Q: The target is an Asp23/Gls24 family envelope stress response protein from Nocardiaceae, possibly one domain of it: MNDTARLLAQAAMQVEGVAGLHRGEFGEVATYLPGEQIAGVRLGESVGEIHLITDLRRNVWTVAEEVRAAAEQIAGMPIIVTVEDVVTEEQSDE

The starting minibinder is: MVRIKLPKPDLKAILQLLKQGFELVGEKGDEMFLELREGKGESNTIILKEVPEKDKKILRKIKKKVSAKGRKVSEEELDKIIEEVKEEVKNQ

How does it sit?

A: The binder's first strand pairs through its backbone with target Ile79, Val81 and Val83. Binder Val2 and Ile4 lean against a target helix, and Leu6 meets target Asp85 and Val86. From the binder's first helix, Gln20 hydrogen-bonds to the target backbone at Leu56, Arg58 and Val60. All structures and binding effects here are computed, not measured.

Q: What do the binder mutations Gln16His and Ile46Tyr do?

A: The design comes out far behind in the prediction. His16 still rests on target Leu56, and Tyr46 gains a hydrogen bond to target Trp61. However, binder Leu6 loses target Val86 and binder Phe22 loses target Val60, which may outweigh that gain.

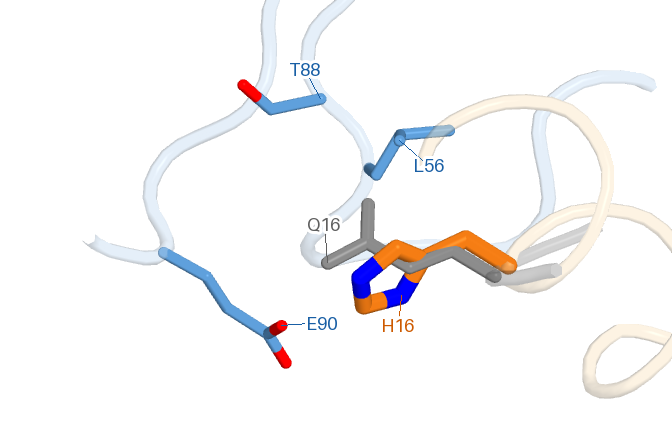
Gln16His is shown with target Leu56, Thr88 and Glu90, with the old side chain gray, the new orange and the target blue. Dashes in these pictures mark polar contacts in a single prediction; the discussion ignores those that don't recur across predictions.

Q: What about Met1Val with Asn44Trp?

A: This is expected to be a much weaker binder. In the parent, the best design so far, Met1 pairs with the target strand and Asn44 hydrogen-bonds to target Trp61. The variant cannot be placed reliably, so the cause is unclear.

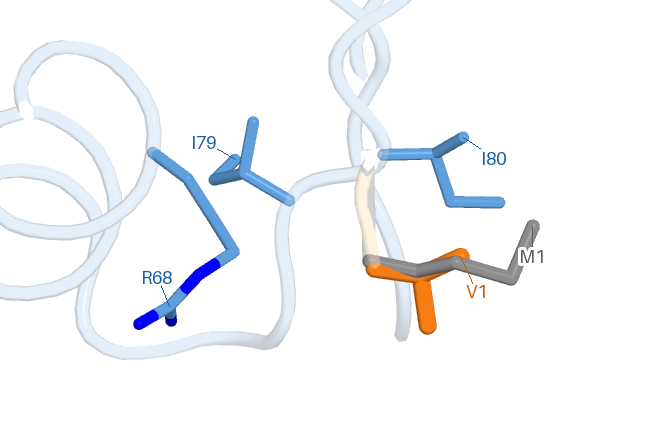
Met1Val is shown with target Arg68, Ile79 and Ile80.

Q: And Val2Lys with Lys5His?

A: It is far inferior by the score, and its placement is uncertain. The parent's Val2 nestles against target Ala64, Glu65 and Arg68, where a long, charged lysine may fit poorly. Lys5, whose backbone pairs with target Val83, changes too, so either mutation could be responsible.

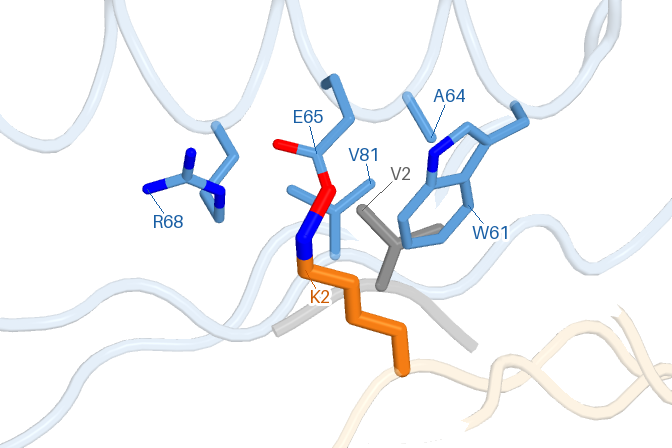
Val2Lys appears with target Trp61, Ala64, Glu65 and Arg68.

Q: How does Arg3Asn with Ala13Ser fare?

A: It comes out about level in the prediction. Asn3 loses arginine's contact with target Ile80 but keeps the backbone pairing. Ser13 adds a hydrogen bond to target Thr88, without a net gain.

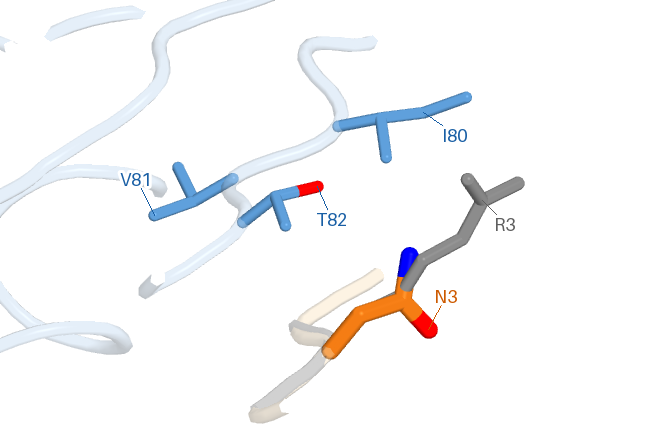
Arg3Asn appears with target Ile80, Val81 and Thr82.

Q: What happens with Pro7Lys and Asn44Asp?

A: This is expected to be a stronger binder, and it becomes the parent. Pro7 only grazes target Glu84, whereas Lys7 forms a salt bridge with target Glu25. Asp44 gives up the hydrogen bond to target Trp61. The new charge pair is a plausible cause, though neither mutation is tested alone.

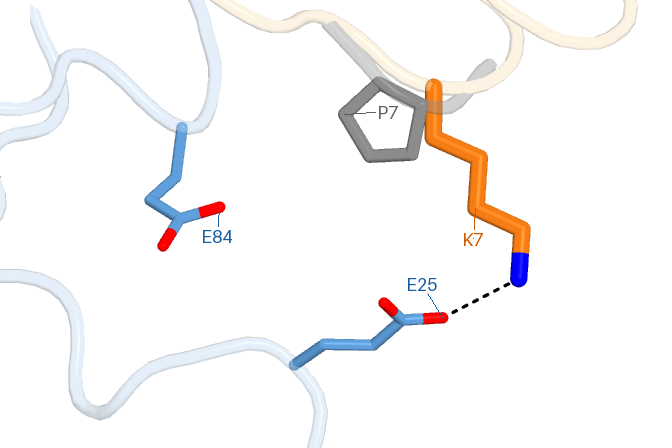
Pro7Lys is shown with target Glu25 and Glu84.

Q: And Leu6Ser with Leu17Lys?

A: The design falls far behind in the prediction. Ser6 loses leucine's hold on target Asp85 and Val86, and Lys17 leaves target Leu56 and Val60. The binder shifts, and its Lys7 salt bridge breaks. Polar side chains probably cover these largely hydrophobic patches poorly.

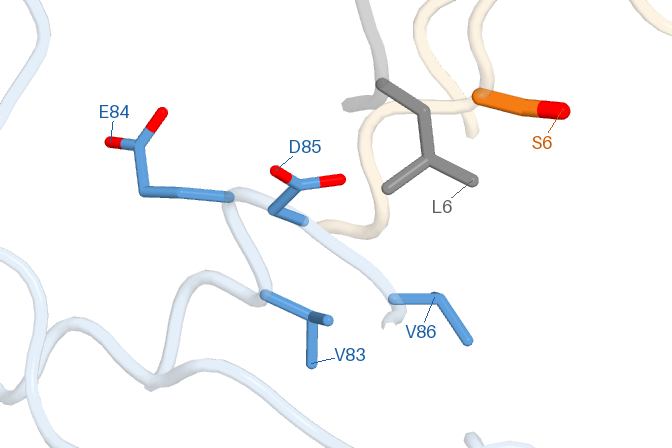
Leu6Ser is shown with target Val83, Glu84, Asp85 and Val86.

Q: What about Val2Tyr with Asp44Leu?

A: It is far inferior by the score. Tyr2 gains target Glu65 and Val81 while losing Arg68, and Leu44 settles against target Trp61. Meanwhile, binder Leu17 and Gln20 lose contacts with target Val60, suggesting that the added bulk disturbs the fit.

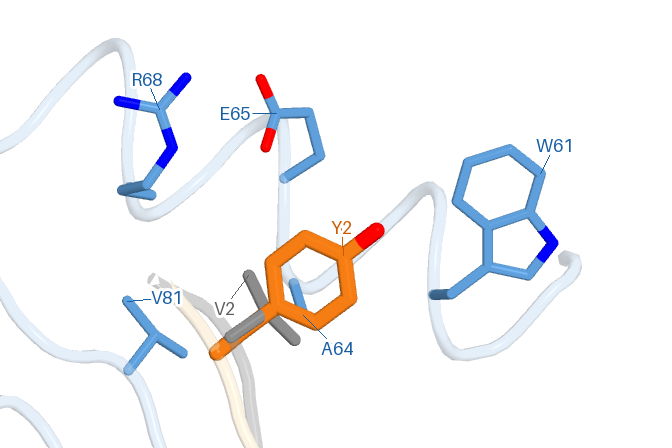
Val2Tyr appears with target Trp61, Ala64, Glu65, Arg68 and Val81.

Q: Do the charge reversals Arg3Glu and Lys80Glu matter?

A: Predicted binding is essentially unchanged, and the parent stays. Glu3 keeps the backbone pairing and the contact with target Thr82. Binder position 80 makes no lasting target contact with either side chain.

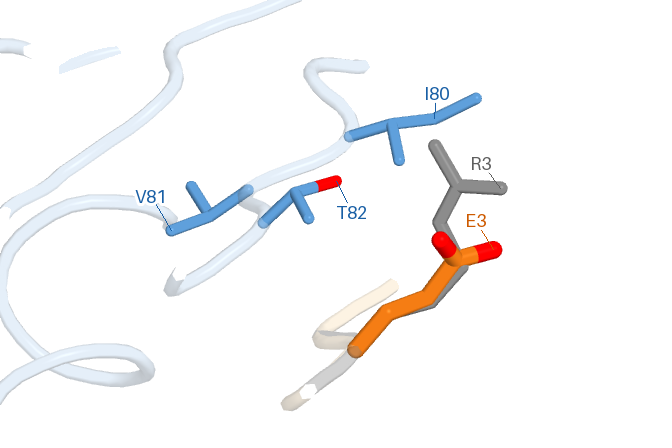
Arg3Glu is shown with target Ile80, Val81 and Thr82.

Q: And Arg3Met alone?

A: It is about equal by the score. Met3 loses the packing against target Thr82 but keeps the backbone hydrogen bonds, which seem to matter more than the side chain.

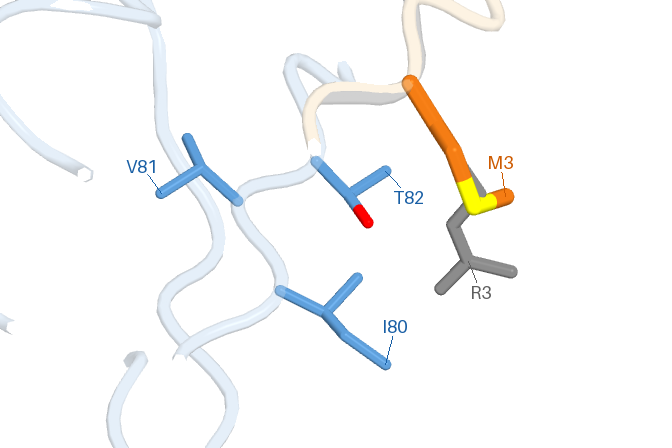
Arg3Met appears with target Ile80, Val81 and Thr82.

Q: How about Val2Ile with Arg3Glu?

A: The prediction is roughly a tie. Ile2, branched and hydrophobic like valine, keeps target Trp61 and Ala64 while trading Arg68 for Glu65. Glu3 preserves the strand pairing.

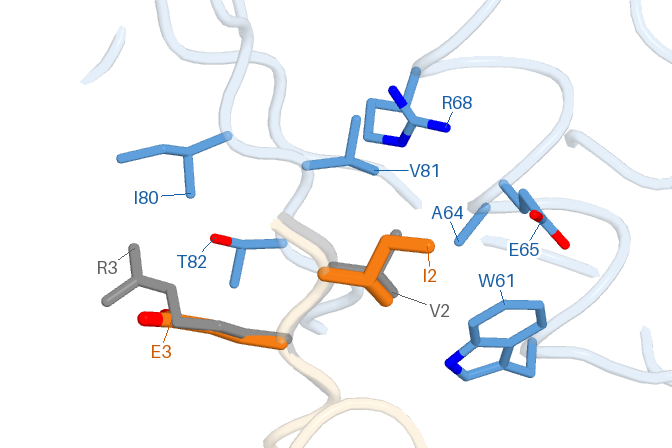
Val2Ile and Arg3Glu appear with target Trp61, Ala64, Glu65, Arg68 and Thr82.

Q: What do Arg3Leu and Gln20Ala do?

A: The design is expected to be a weaker binder. Leu3 retains arginine's contacts, but Ala20 loses glutamine's hydrogen bonds around target Leu56 to Val60, and binder Phe22 comes off target Val60. Since position 3 tolerates other replacements, Gln20Ala is the likelier cause.

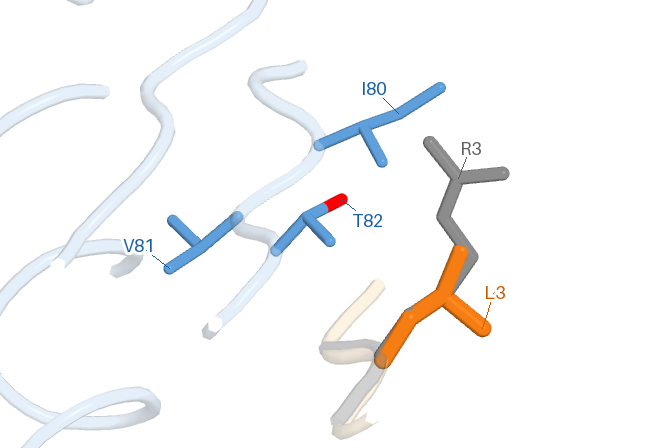
Arg3Leu is shown with target Ile80, Val81 and Thr82.

Q: And Leu6His with Ser43Arg?

A: It comes out far behind in the prediction, with no dependable bound arrangement. The parent's Leu6 lies against target Asp85 and Val86, and its Ser43 against target Trp61. A polar ring or a bulky arginine could upset those respective fits, but that is conjecture.

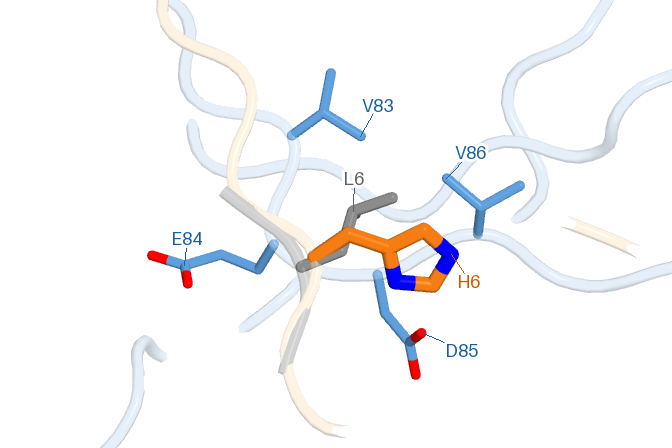
Leu6His appears with target Val83, Glu84, Asp85 and Val86.

Q: What about Val2Ile with Phe22Tyr?

A: It is expected to bind about as well as the parent. Ile2 again fits against the target helix. Tyr22 exchanges packing against target Val60 for a hydrogen bond to target Asn59, and binder Leu17 also loses Val60, so gains and losses may cancel.

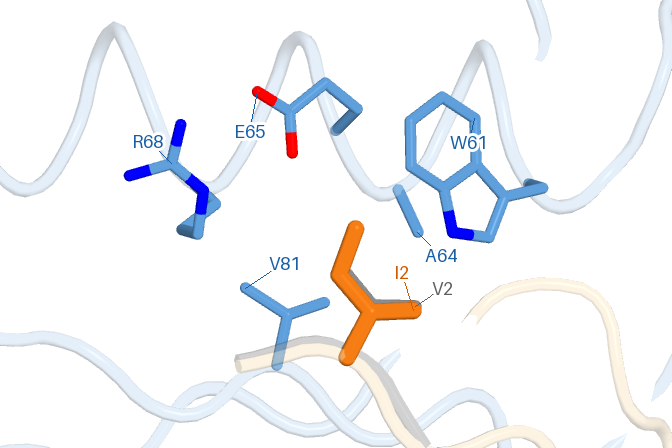
Val2Ile is shown with target Trp61, Ala64, Glu65 and Arg68.

Q: And Arg3Glu by itself?

A: It is on a par with the parent by the score. Glu3 keeps arginine's contacts and adds a hydrogen bond to target Thr82, which apparently contributes little.

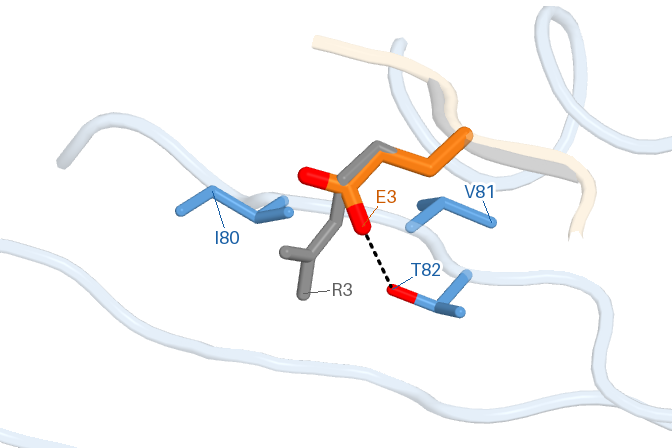
Arg3Glu appears with target Ile80, Val81 and Thr82.

Q: What does Pro9Ile do?

A: It comes out ahead in the prediction and is carried forward. Pro9, in a binder loop, makes no consistent target contact, while Ile9 reaches target Val86. Binder Val2 also regains target Glu65. The gain belongs to this mutation, probably because it extends the hydrophobic contact beside binder Leu6.

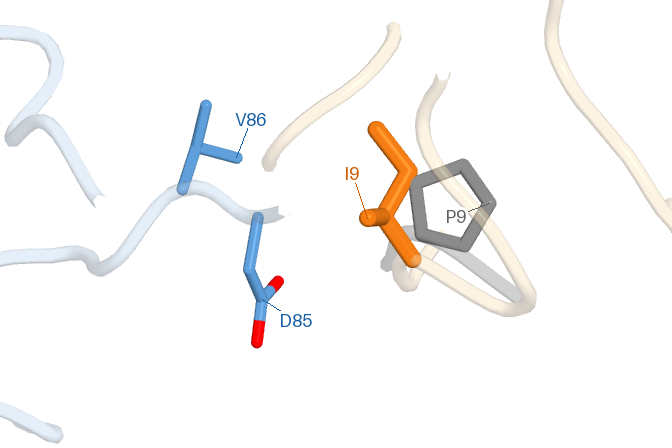
Pro9Ile is shown with target Asp85 and Val86.

Q: How do Val2Ile and Arg3Glu fare on this parent?

A: Predicted binding stays about the same, so neither is kept. Ile2 trades target Arg68 for Trp61, and Glu3 loses target Ile80 while hydrogen-bonding to Thr82. The backbone pairing holds.

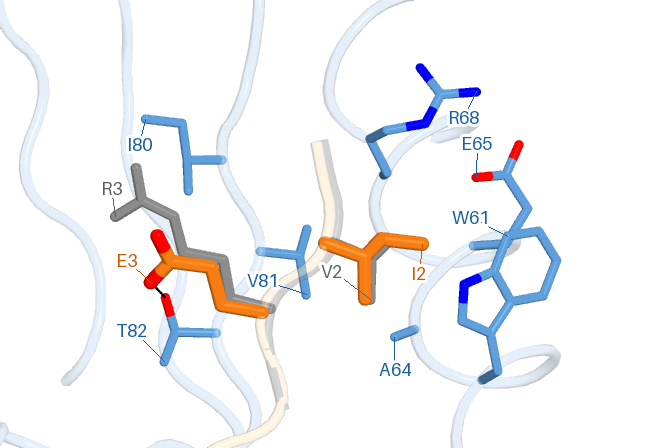
Arg3Glu and Val2Ile appear with target Trp61, Arg68, Ile80 and Thr82.

Q: And Val2Lys with Ile4Phe?

A: A much weaker binder is expected, and no reliable pose emerges. The parent's Ile4 tucks among target Val60, Trp61 and Val83, where a phenyl ring may be too large. Both designs with lysine replacing Val2 against the target helix fare badly, though neither isolates that mutation.

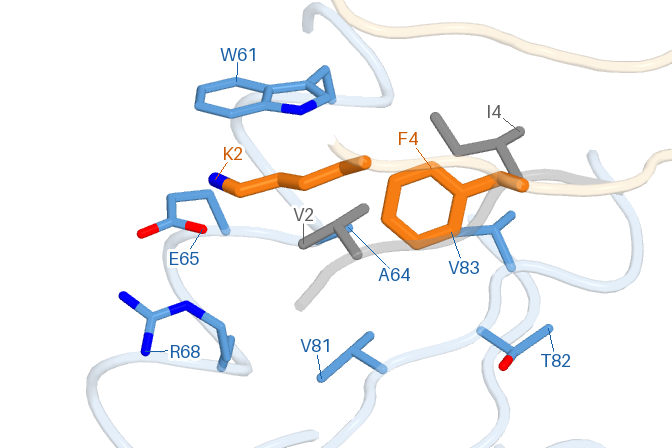
Ile4Phe and Val2Lys, overlaid on the parent's pose, appear with target Trp61, Ala64 and Val83.

Q: What about Asp10Pro with Ile14Lys?

A: It is superior by the score and becomes the parent. Neither position touches the target steadily, before or after, so contacts do not explain the gain. Proline might stiffen the binder's loop, and lysine might suit its helix.

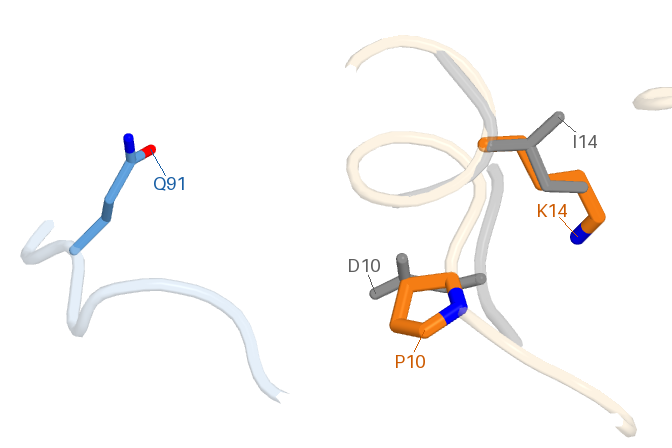
Asp10Pro and Ile14Lys are shown with target Gln91.

Q: Which design is best overall?

A: The one carrying Pro7Lys, Pro9Ile, Asp10Pro, Ile14Lys and Asn44Asp. It comes out far ahead of the start in the prediction, with a confidently modelled interface.

Its sequence is: MVRIKLKKIPLKAKLQLLKQGFELVGEKGDEMFLELREGKGESDTIILKEVPEKDKKILRKIKKKVSAKGRKVSEEELDKIIEEVKEEVKNQ

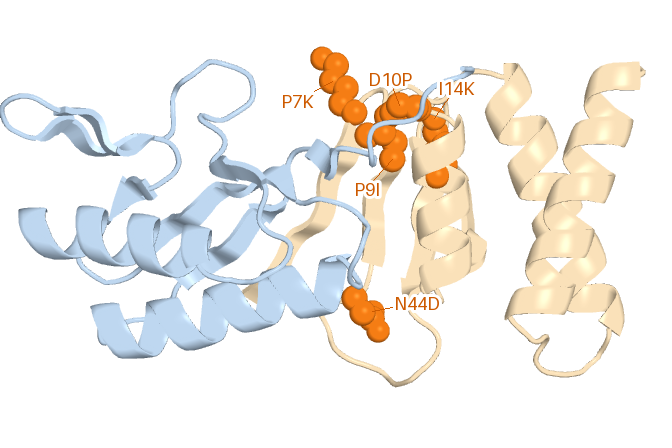
The final complex shows the target in pale blue, the binder in pale orange and the changed side chains as orange spheres.

Q: What does this target want from a binder?

A: The predictions favor a strand whose positions 1, 3 and 5 pair with the backbone of target Ile79, Val81 and Val83, with considerable side-chain freedom at position 3. They favor aliphatic packing around it: valine or isoleucine at binder position 2 against the target helix, Ile4 and Leu17 at target Val60, and Leu6 and Ile9 at target Val86. The best design also keeps Gln20 bonded to the target backbone and sets Lys7 against target Glu25.

They appear to disfavor lysine or tyrosine at binder position 2, an aromatic ring at 4, polar residues at 6 and 17, alanine at 20, and bulkier side chains at 43, 44 or 46 near target Trp61, although each warning rests on paired mutations. New contacts seem to offer little when established ones are lost.